# Mutating a minibinder against the bacterial UPF0178 protein NIES30_05630

Target, NIES30_05630: MQIWVDADACPNVIKEILFRAAKRVEMKTTLVANQELQIPGSPYIDAVLVRSGLDVADSYIVQHLQSGDLVITADIPLAAEAIEKGAYALNPRGEFYDRGNIRERLSMRNFLTELRSGGVETGGPPPFSQRDTAAFANQLDRFLTKHKK

Starting binder: SSEEKFKKMSNEELVREMSRRLKRLESGEIKPEIVEEFLQIVKVLVDQGYFSSFLDQIQILLQVMQFLLENGGNEKFMKKAIKLMSIFLKRL

Predicted complex (target, then binder):
Amino acid sequence: MQIWVDADACPNVIKEILFRAAKRVEMKTTLVANQELQIPGSPYIDAVLVRSGLDVADSYIVQHLQSGDLVITADIPLAAEAIEKGAYALNPRGEFYDRGNIRERLSMRNFLTELRSGGVETGGPPPFSQRDTAAFANQLDRFLTKHKK
Amino acid sequence: SSEEKFKKMSNEELVREMSRRLKRLESGEIKPEIVEEFLQIVKVLVDQGYFSSFLDQIQILLQVMQFLLENGGNEKFMKKAIKLMSIFLKRL
């Protein structure tokens, strides 16, 4: 098992949690981005720089993803592909994706798009908060405790 | 205030009060006072950490439904928001 990180949209505070967890449980963690990342020197933490382009990082993760891996992403299509391949997907706000909640999250995204088309100005998602950080850390720890061998 | 009375309730009572209002909203009884009380109950449950799944979606829907309520939004949009909220709340 290893961790794949869709790093282009991942908050720095979440990356720090991932770095500490990867070292603590000695789990290979690969961050994929279209920009160079600063990462700690560790045998467990790698970065892959991909070219700029729509979905290039997502495609790289999907191509190398194996059943049982964990993907960190806020991107619903990437999470859906991970789940189809028997992997796990966790968003930076600390909620696991599954087949049921993927469908409902897509319905919500489509609704917000419809509101915008109808002239209703929606606010963005809530600002990223300490509650989100704590939820992510807790869910990641529970997952790693359950699945680490 | 209505919010203050809901803050005094147990989570079990709050869920019951939420469910009663949700059923009325789903049946088409979309009155501002029912919507407002429903949103207040959901907000109290959010603040108390009751929801673990779909929290970000519930919070966005709270903002959207409050906006639609305050601005006389399209009834079609409010109906869709109620349906989505029902889906997220029932997955708990």

All structures and binding outcomes here are predictions, and none comes from a measurement.

The target site centers on a helix carrying charged E104, R105 and E114 alongside hydrophobic M108, F111, L112 and L115. Loops flank it, one bearing E95, G100 and N101, the other running from V120 to P126. The 92-residue binder engages this surface through its helices 4 and 5. Each candidate is made from, and compared with, the baseline, the best design so far. All mutations are in the binder.

## 1. F54D/F67N

With F54D/F67N, the complex is predicted to be more tightly bound. In helix 4, F54 lies against target N101, E104 and R105. D54 trades these contacts for a salt bridge with R105 and keeps the backbone hydrogen bond to target E95, despite their like charges. N67 replaces a hydrophobic contact with target V120 by a hydrogen bond to the E121 backbone. Either polar pairing could explain the gain, and both mutations enter the baseline.

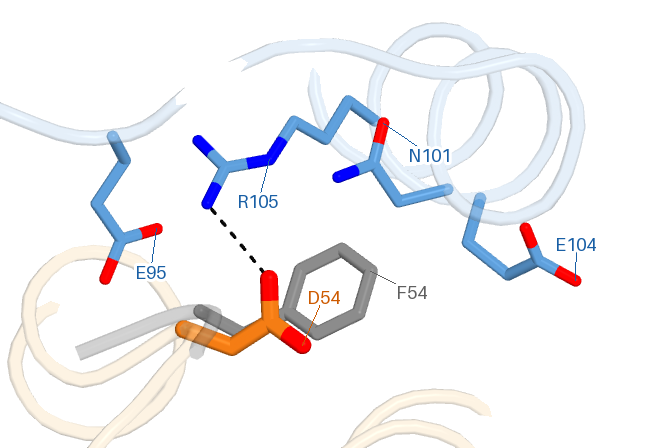
F54D with target E95, N101, E104 and R105, showing the old side chain in gray, the new in orange and target residues in blue. Dashes in these pictures mark polar contacts in a single prediction; the description keeps to bonds found in a majority of the models.

## 2. G73K

G73K has no expected effect on affinity. Neither glycine nor lysine at this loop position keeps contact with the target, so the added charge probably faces solvent. The baseline is unchanged.

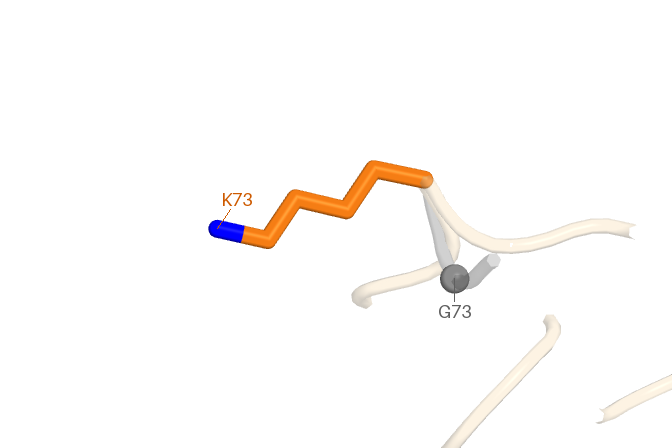
G73K, with the old binder overlaid on the new pose and no target residue near enough to draw.

## 3. I60F

Against the baseline, I60F ranks lower for predicted binding. Both side chains rest on target M108 and L112 from helix 4, and binder Q57 and L61 even regain contacts with M108 and F111, respectively. The contacts do not explain the loss, though a rigid ring may fit this patch less well than isoleucine. I60 stays.

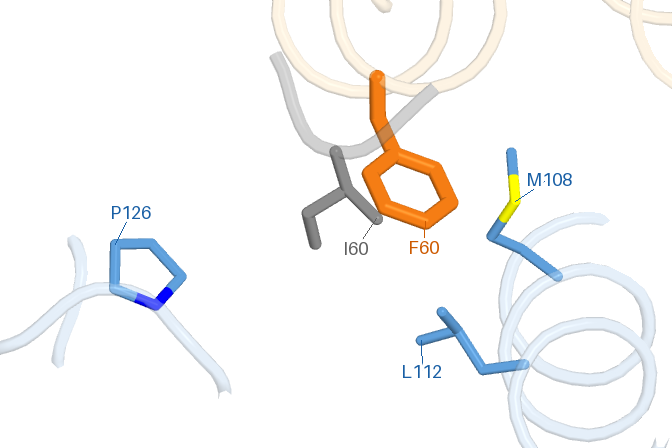
I60F with target M108, L112 and P126.

## 4. S53K/L61Y

With S53K/L61Y, the modelled binder holds the target less firmly. In helix 4, S53 only grazes target E95, and K53 does little more, brushing E95 and D98. Y61 meets target M108 as leucine does, but binder L84 loses its own contact with that methionine. The larger ring may crowd the hydrophobic center, although its effect is not isolated. Neither mutation is kept.

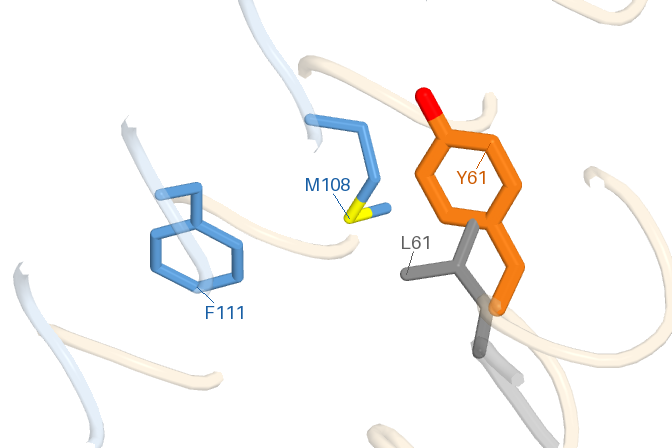
L61Y with target M108 and F111.

## 5. A81V/R91H

Predicted affinity after A81V/R91H stands far below that of the baseline, and the binder can no longer be placed reliably. In baseline helix 5, A81 sits against target F111, while R91 hydrogen-bonds to the target G100 backbone, touches N101 and forms a salt bridge with E104. Valine may be too bulky beside F111, and histidine is shorter than arginine and mostly uncharged. Either could be responsible, and both are discarded.

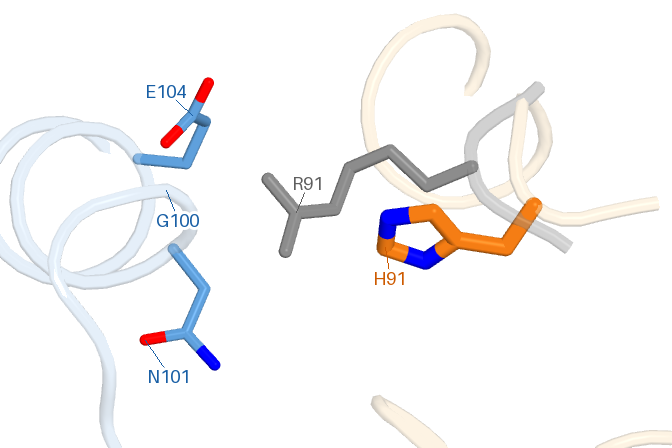
R91H with target G100, N101 and E104.

## 6. V64M/K80R

In simulations, V64M/K80R binds much less favorably than the baseline and yields no trustworthy binding geometry. V64 in helix 4 contacts target F111 and L115, while K80 in helix 5 lies along F111 and pairs with E114. Both replacements are longer, so crowding around F111 is plausible but unconfirmed. The baseline stands.

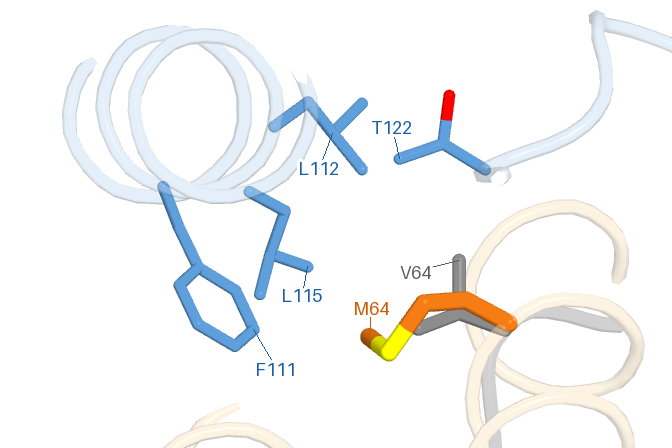
V64M with target F111, L112, L115 and T122.

## 7. F77D

With F77D, the predicted complex seems about as tightly bound. F77 in helix 5 spans target F111, E114, L115 and V120, whereas aspartate reaches only L115. The ring apparently contributes less than its broad footprint suggests. With no gain, F77 is retained.

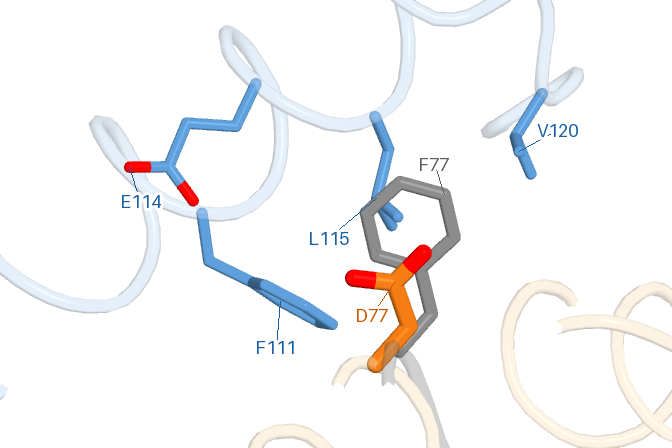
F77D with target F111, E114, L115 and V120.

## 8. R91N

Little effect on affinity is expected from R91N. The short, neutral asparagine gives up arginine's interactions with target G100, N101 and E104 and finds no replacement. These contacts therefore seem dispensable here, which shifts suspicion in candidate 5 toward A81V without clearing histidine. The baseline keeps R91.

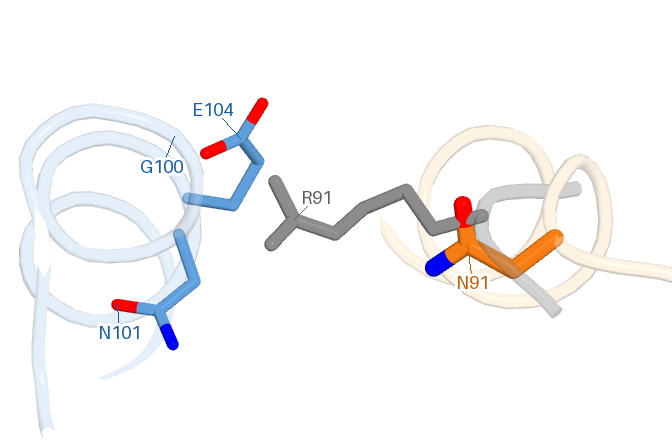
R91N with target G100, N101 and E104.

## 9. Q59M

Q59M ranks above the baseline for predicted binding. Q59 in helix 4 skims target P126, and methionine makes no lasting target contact, so the benefit appears indirect. Binder F51 now meets target R131, and S53 hydrogen-bonds to E95 and R105. Binder D54 and D56 no longer sit near the like charge of E95, although D56 loses its salt bridge with R105. Relief of repulsion may contribute, and M59 is carried forward.

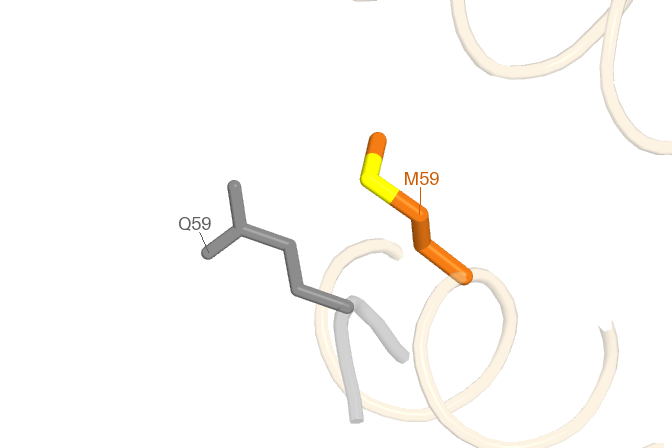
Q59M, with the old binder superimposed on the new pose and no target residue within drawing range.

## 10. V64T/K80T

With V64T/K80T, the binder is predicted to hold the target more firmly. V64 touches target L115, whereas T64 lies against T122 and hydrogen-bonds to the G123 backbone. Threonine is close to valine in size and adds a hydroxyl suited to exposed loop backbone. T80 keeps lysine's contact with target F111 but gives up the E114 salt bridge. Binder D56 also gains target P126, and I60 gains L112 and G123. Closer engagement of the loop may outweigh the lost ion pair, and both mutations join the baseline.

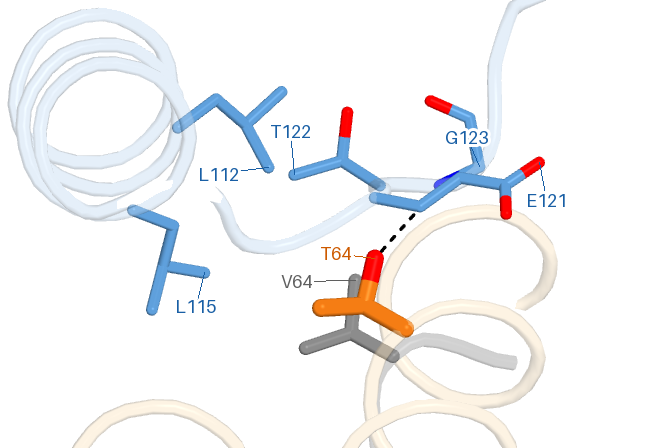
V64T with target L112, L115, E121, T122 and G123.

## 11. I60M/F88W

Computed affinity after I60M/F88W falls far below that of the baseline, with no dependable placement of the binder. I60 now bridges target M108 and L112 and the G123 to P125 loop segment, while F88 in helix 5 covers E104 and M108. Flexible methionine or bulky tryptophan could disturb the fit around M108. The result agrees with I60F in suggesting a shape preference at position 60, but does not separate the mutations. Both are dropped.

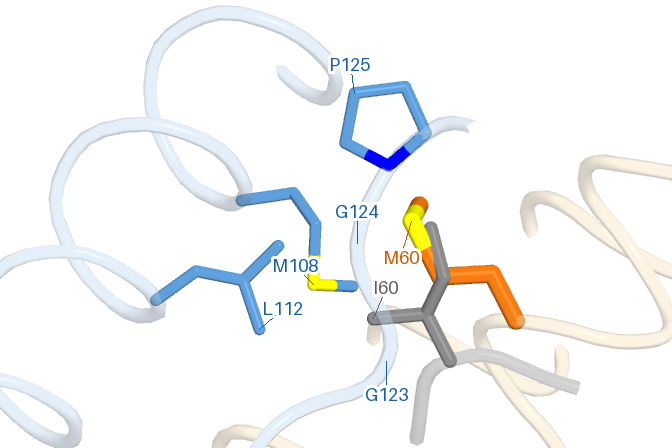
I60M with target M108, L112, G123, G124 and P125.

## 12. Q63A/I87E

In the modelled complex, Q63A/I87E binds less favorably than the baseline. Shortening Q63 in helix 4 reduces its contact with target G123 to a glancing one, and binder D56 loses target P126. In helix 5, E87 still touches target E104, as isoleucine does, but sets one negative charge beside another. Repulsion and poorer loop coverage are both plausible causes, and neither mutation is retained.

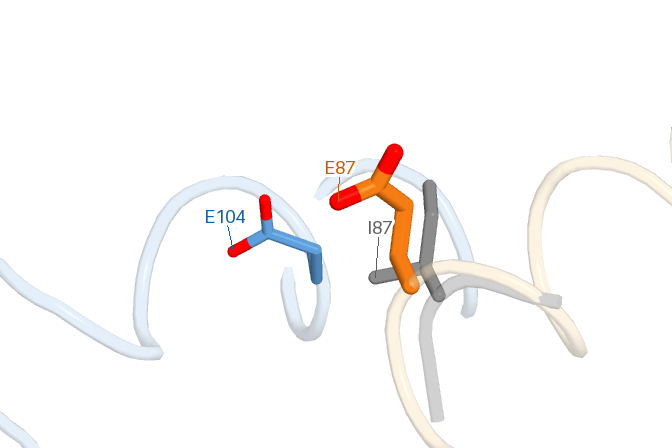
I87E with target E104.

## 13. V46Y/R91K

With V46Y/R91K, the predicted complex seems more tightly bound. V46 in helix 3 has no persistent target contact, and tyrosine just reaches target P126. In this baseline, R91 lies near the like charge of target R105 and lacks its earlier salt bridge with E104. K91 restores that bridge, avoids R105 and keeps the hydrogen bond to the G100 backbone. Binder M59 also settles against target P125 and P126, and Q63 hydrogen-bonds to the G124 backbone. The gain could come from either end of the interface, and both mutations are adopted.

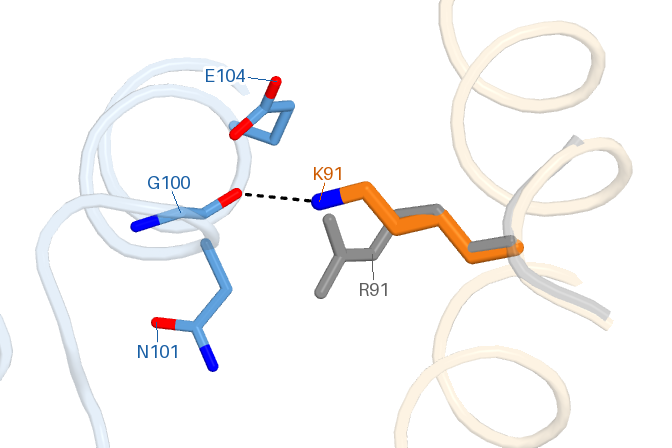
R91K with target G100, N101 and E104.

## 14. S27K/D56Y

The expected effect of S27K/D56Y on affinity is detrimental. Position 27 in helix 2 stays clear of the target with either residue. In helix 4, Y56 touches target P126 just as aspartate does, and binder N67 gains contact with target E121. These contacts offer no clear reason for the decline. The baseline is unchanged.

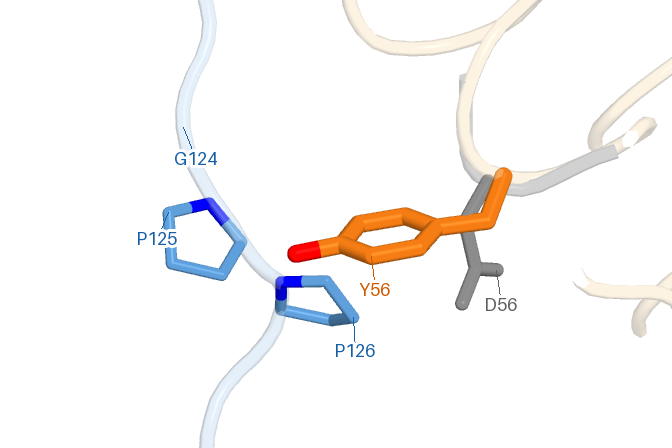
D56Y with target G124, P125 and P126.

## 15. R21Y/Y50V

R21Y/Y50V ranks about level with the baseline for predicted binding. Position 21 in helix 2 and position 50 in a loop do not engage the target before or after mutation, which probably explains their tolerance of different charge and size. Neither change is carried forward.

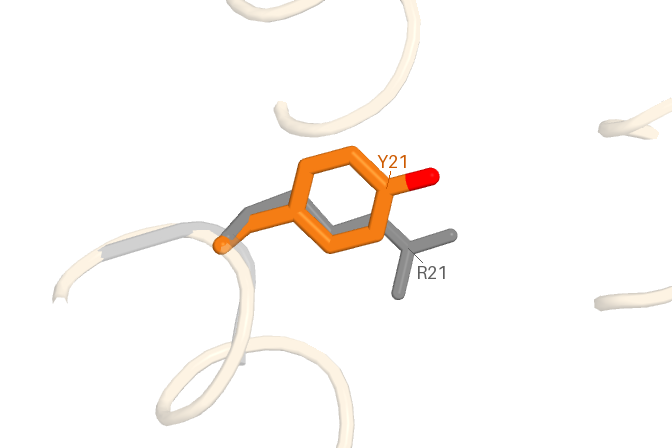
R21Y, with no target residue close enough to show.

## 16. S27K/L68I

With S27K/L68I, the modelled binder holds the target about as firmly. K27 again stays off the interface, and I68 in helix 4 preserves leucine's hydrophobic contact with target V120. Neither is kept. The tolerance of S27K here points to D56Y as the likelier cause of the decline in candidate 14.

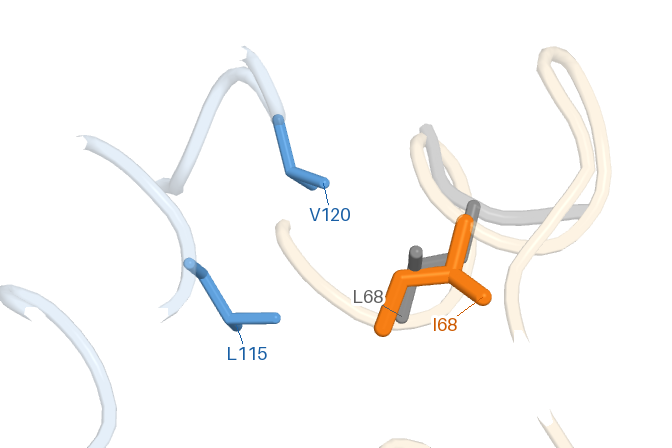
L68I with target L115 and V120.

## Final design and target preferences

The best design is candidate 13, which carries V46Y/F54D/Q59M/V64T/N67 from the mutations above, together with K80T/R91K. Its interface is modelled with confidence, and its predicted binding is far better than that of the starting binder.

Final binder: SSEEKFKKMSNEELVREMSRRLKRLESGEIKPEIVEEFLQIVKVLYDQGYFSSDLDQIMILLQTMQNLLENGGNEKFMKTAIKLMSIFLKKL

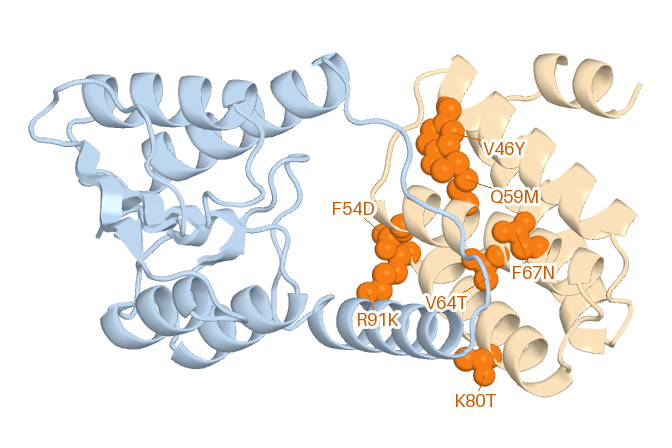
The final complex, with the target in pale blue, the binder in pale orange and side chains that differ from the start as orange spheres.

The predictions favor a closely fitted hydrophobic center, with binder I60, L61, A81, L84 and F88 covering target M108, F111 and L112. Isoleucine is preferred to phenylalanine at position 60. Larger residues at 61, 81 and 88 also appear risky, though each was tested only in a pair.

Along the target's V120 to P126 loop, the favored design offers polar side chains to the backbone: Q63 to G124, T64 to G123 and N67 to E121. Nonpolar M59 lies against the prolines, and leucine or isoleucine at 68 suits V120. At the charged end, binder S53 hydrogen-bonds to target E95 and R105, D54 pairs with R105, and K91 pairs with E104.

Binder F77 and the salt bridges from positions 80 and 91 each proved dispensable in the baseline where they were removed. The predictions argue against added bulk around target M108 and F111 and, more tentatively, against an acid facing target E104 or a tyrosine at binder position 56.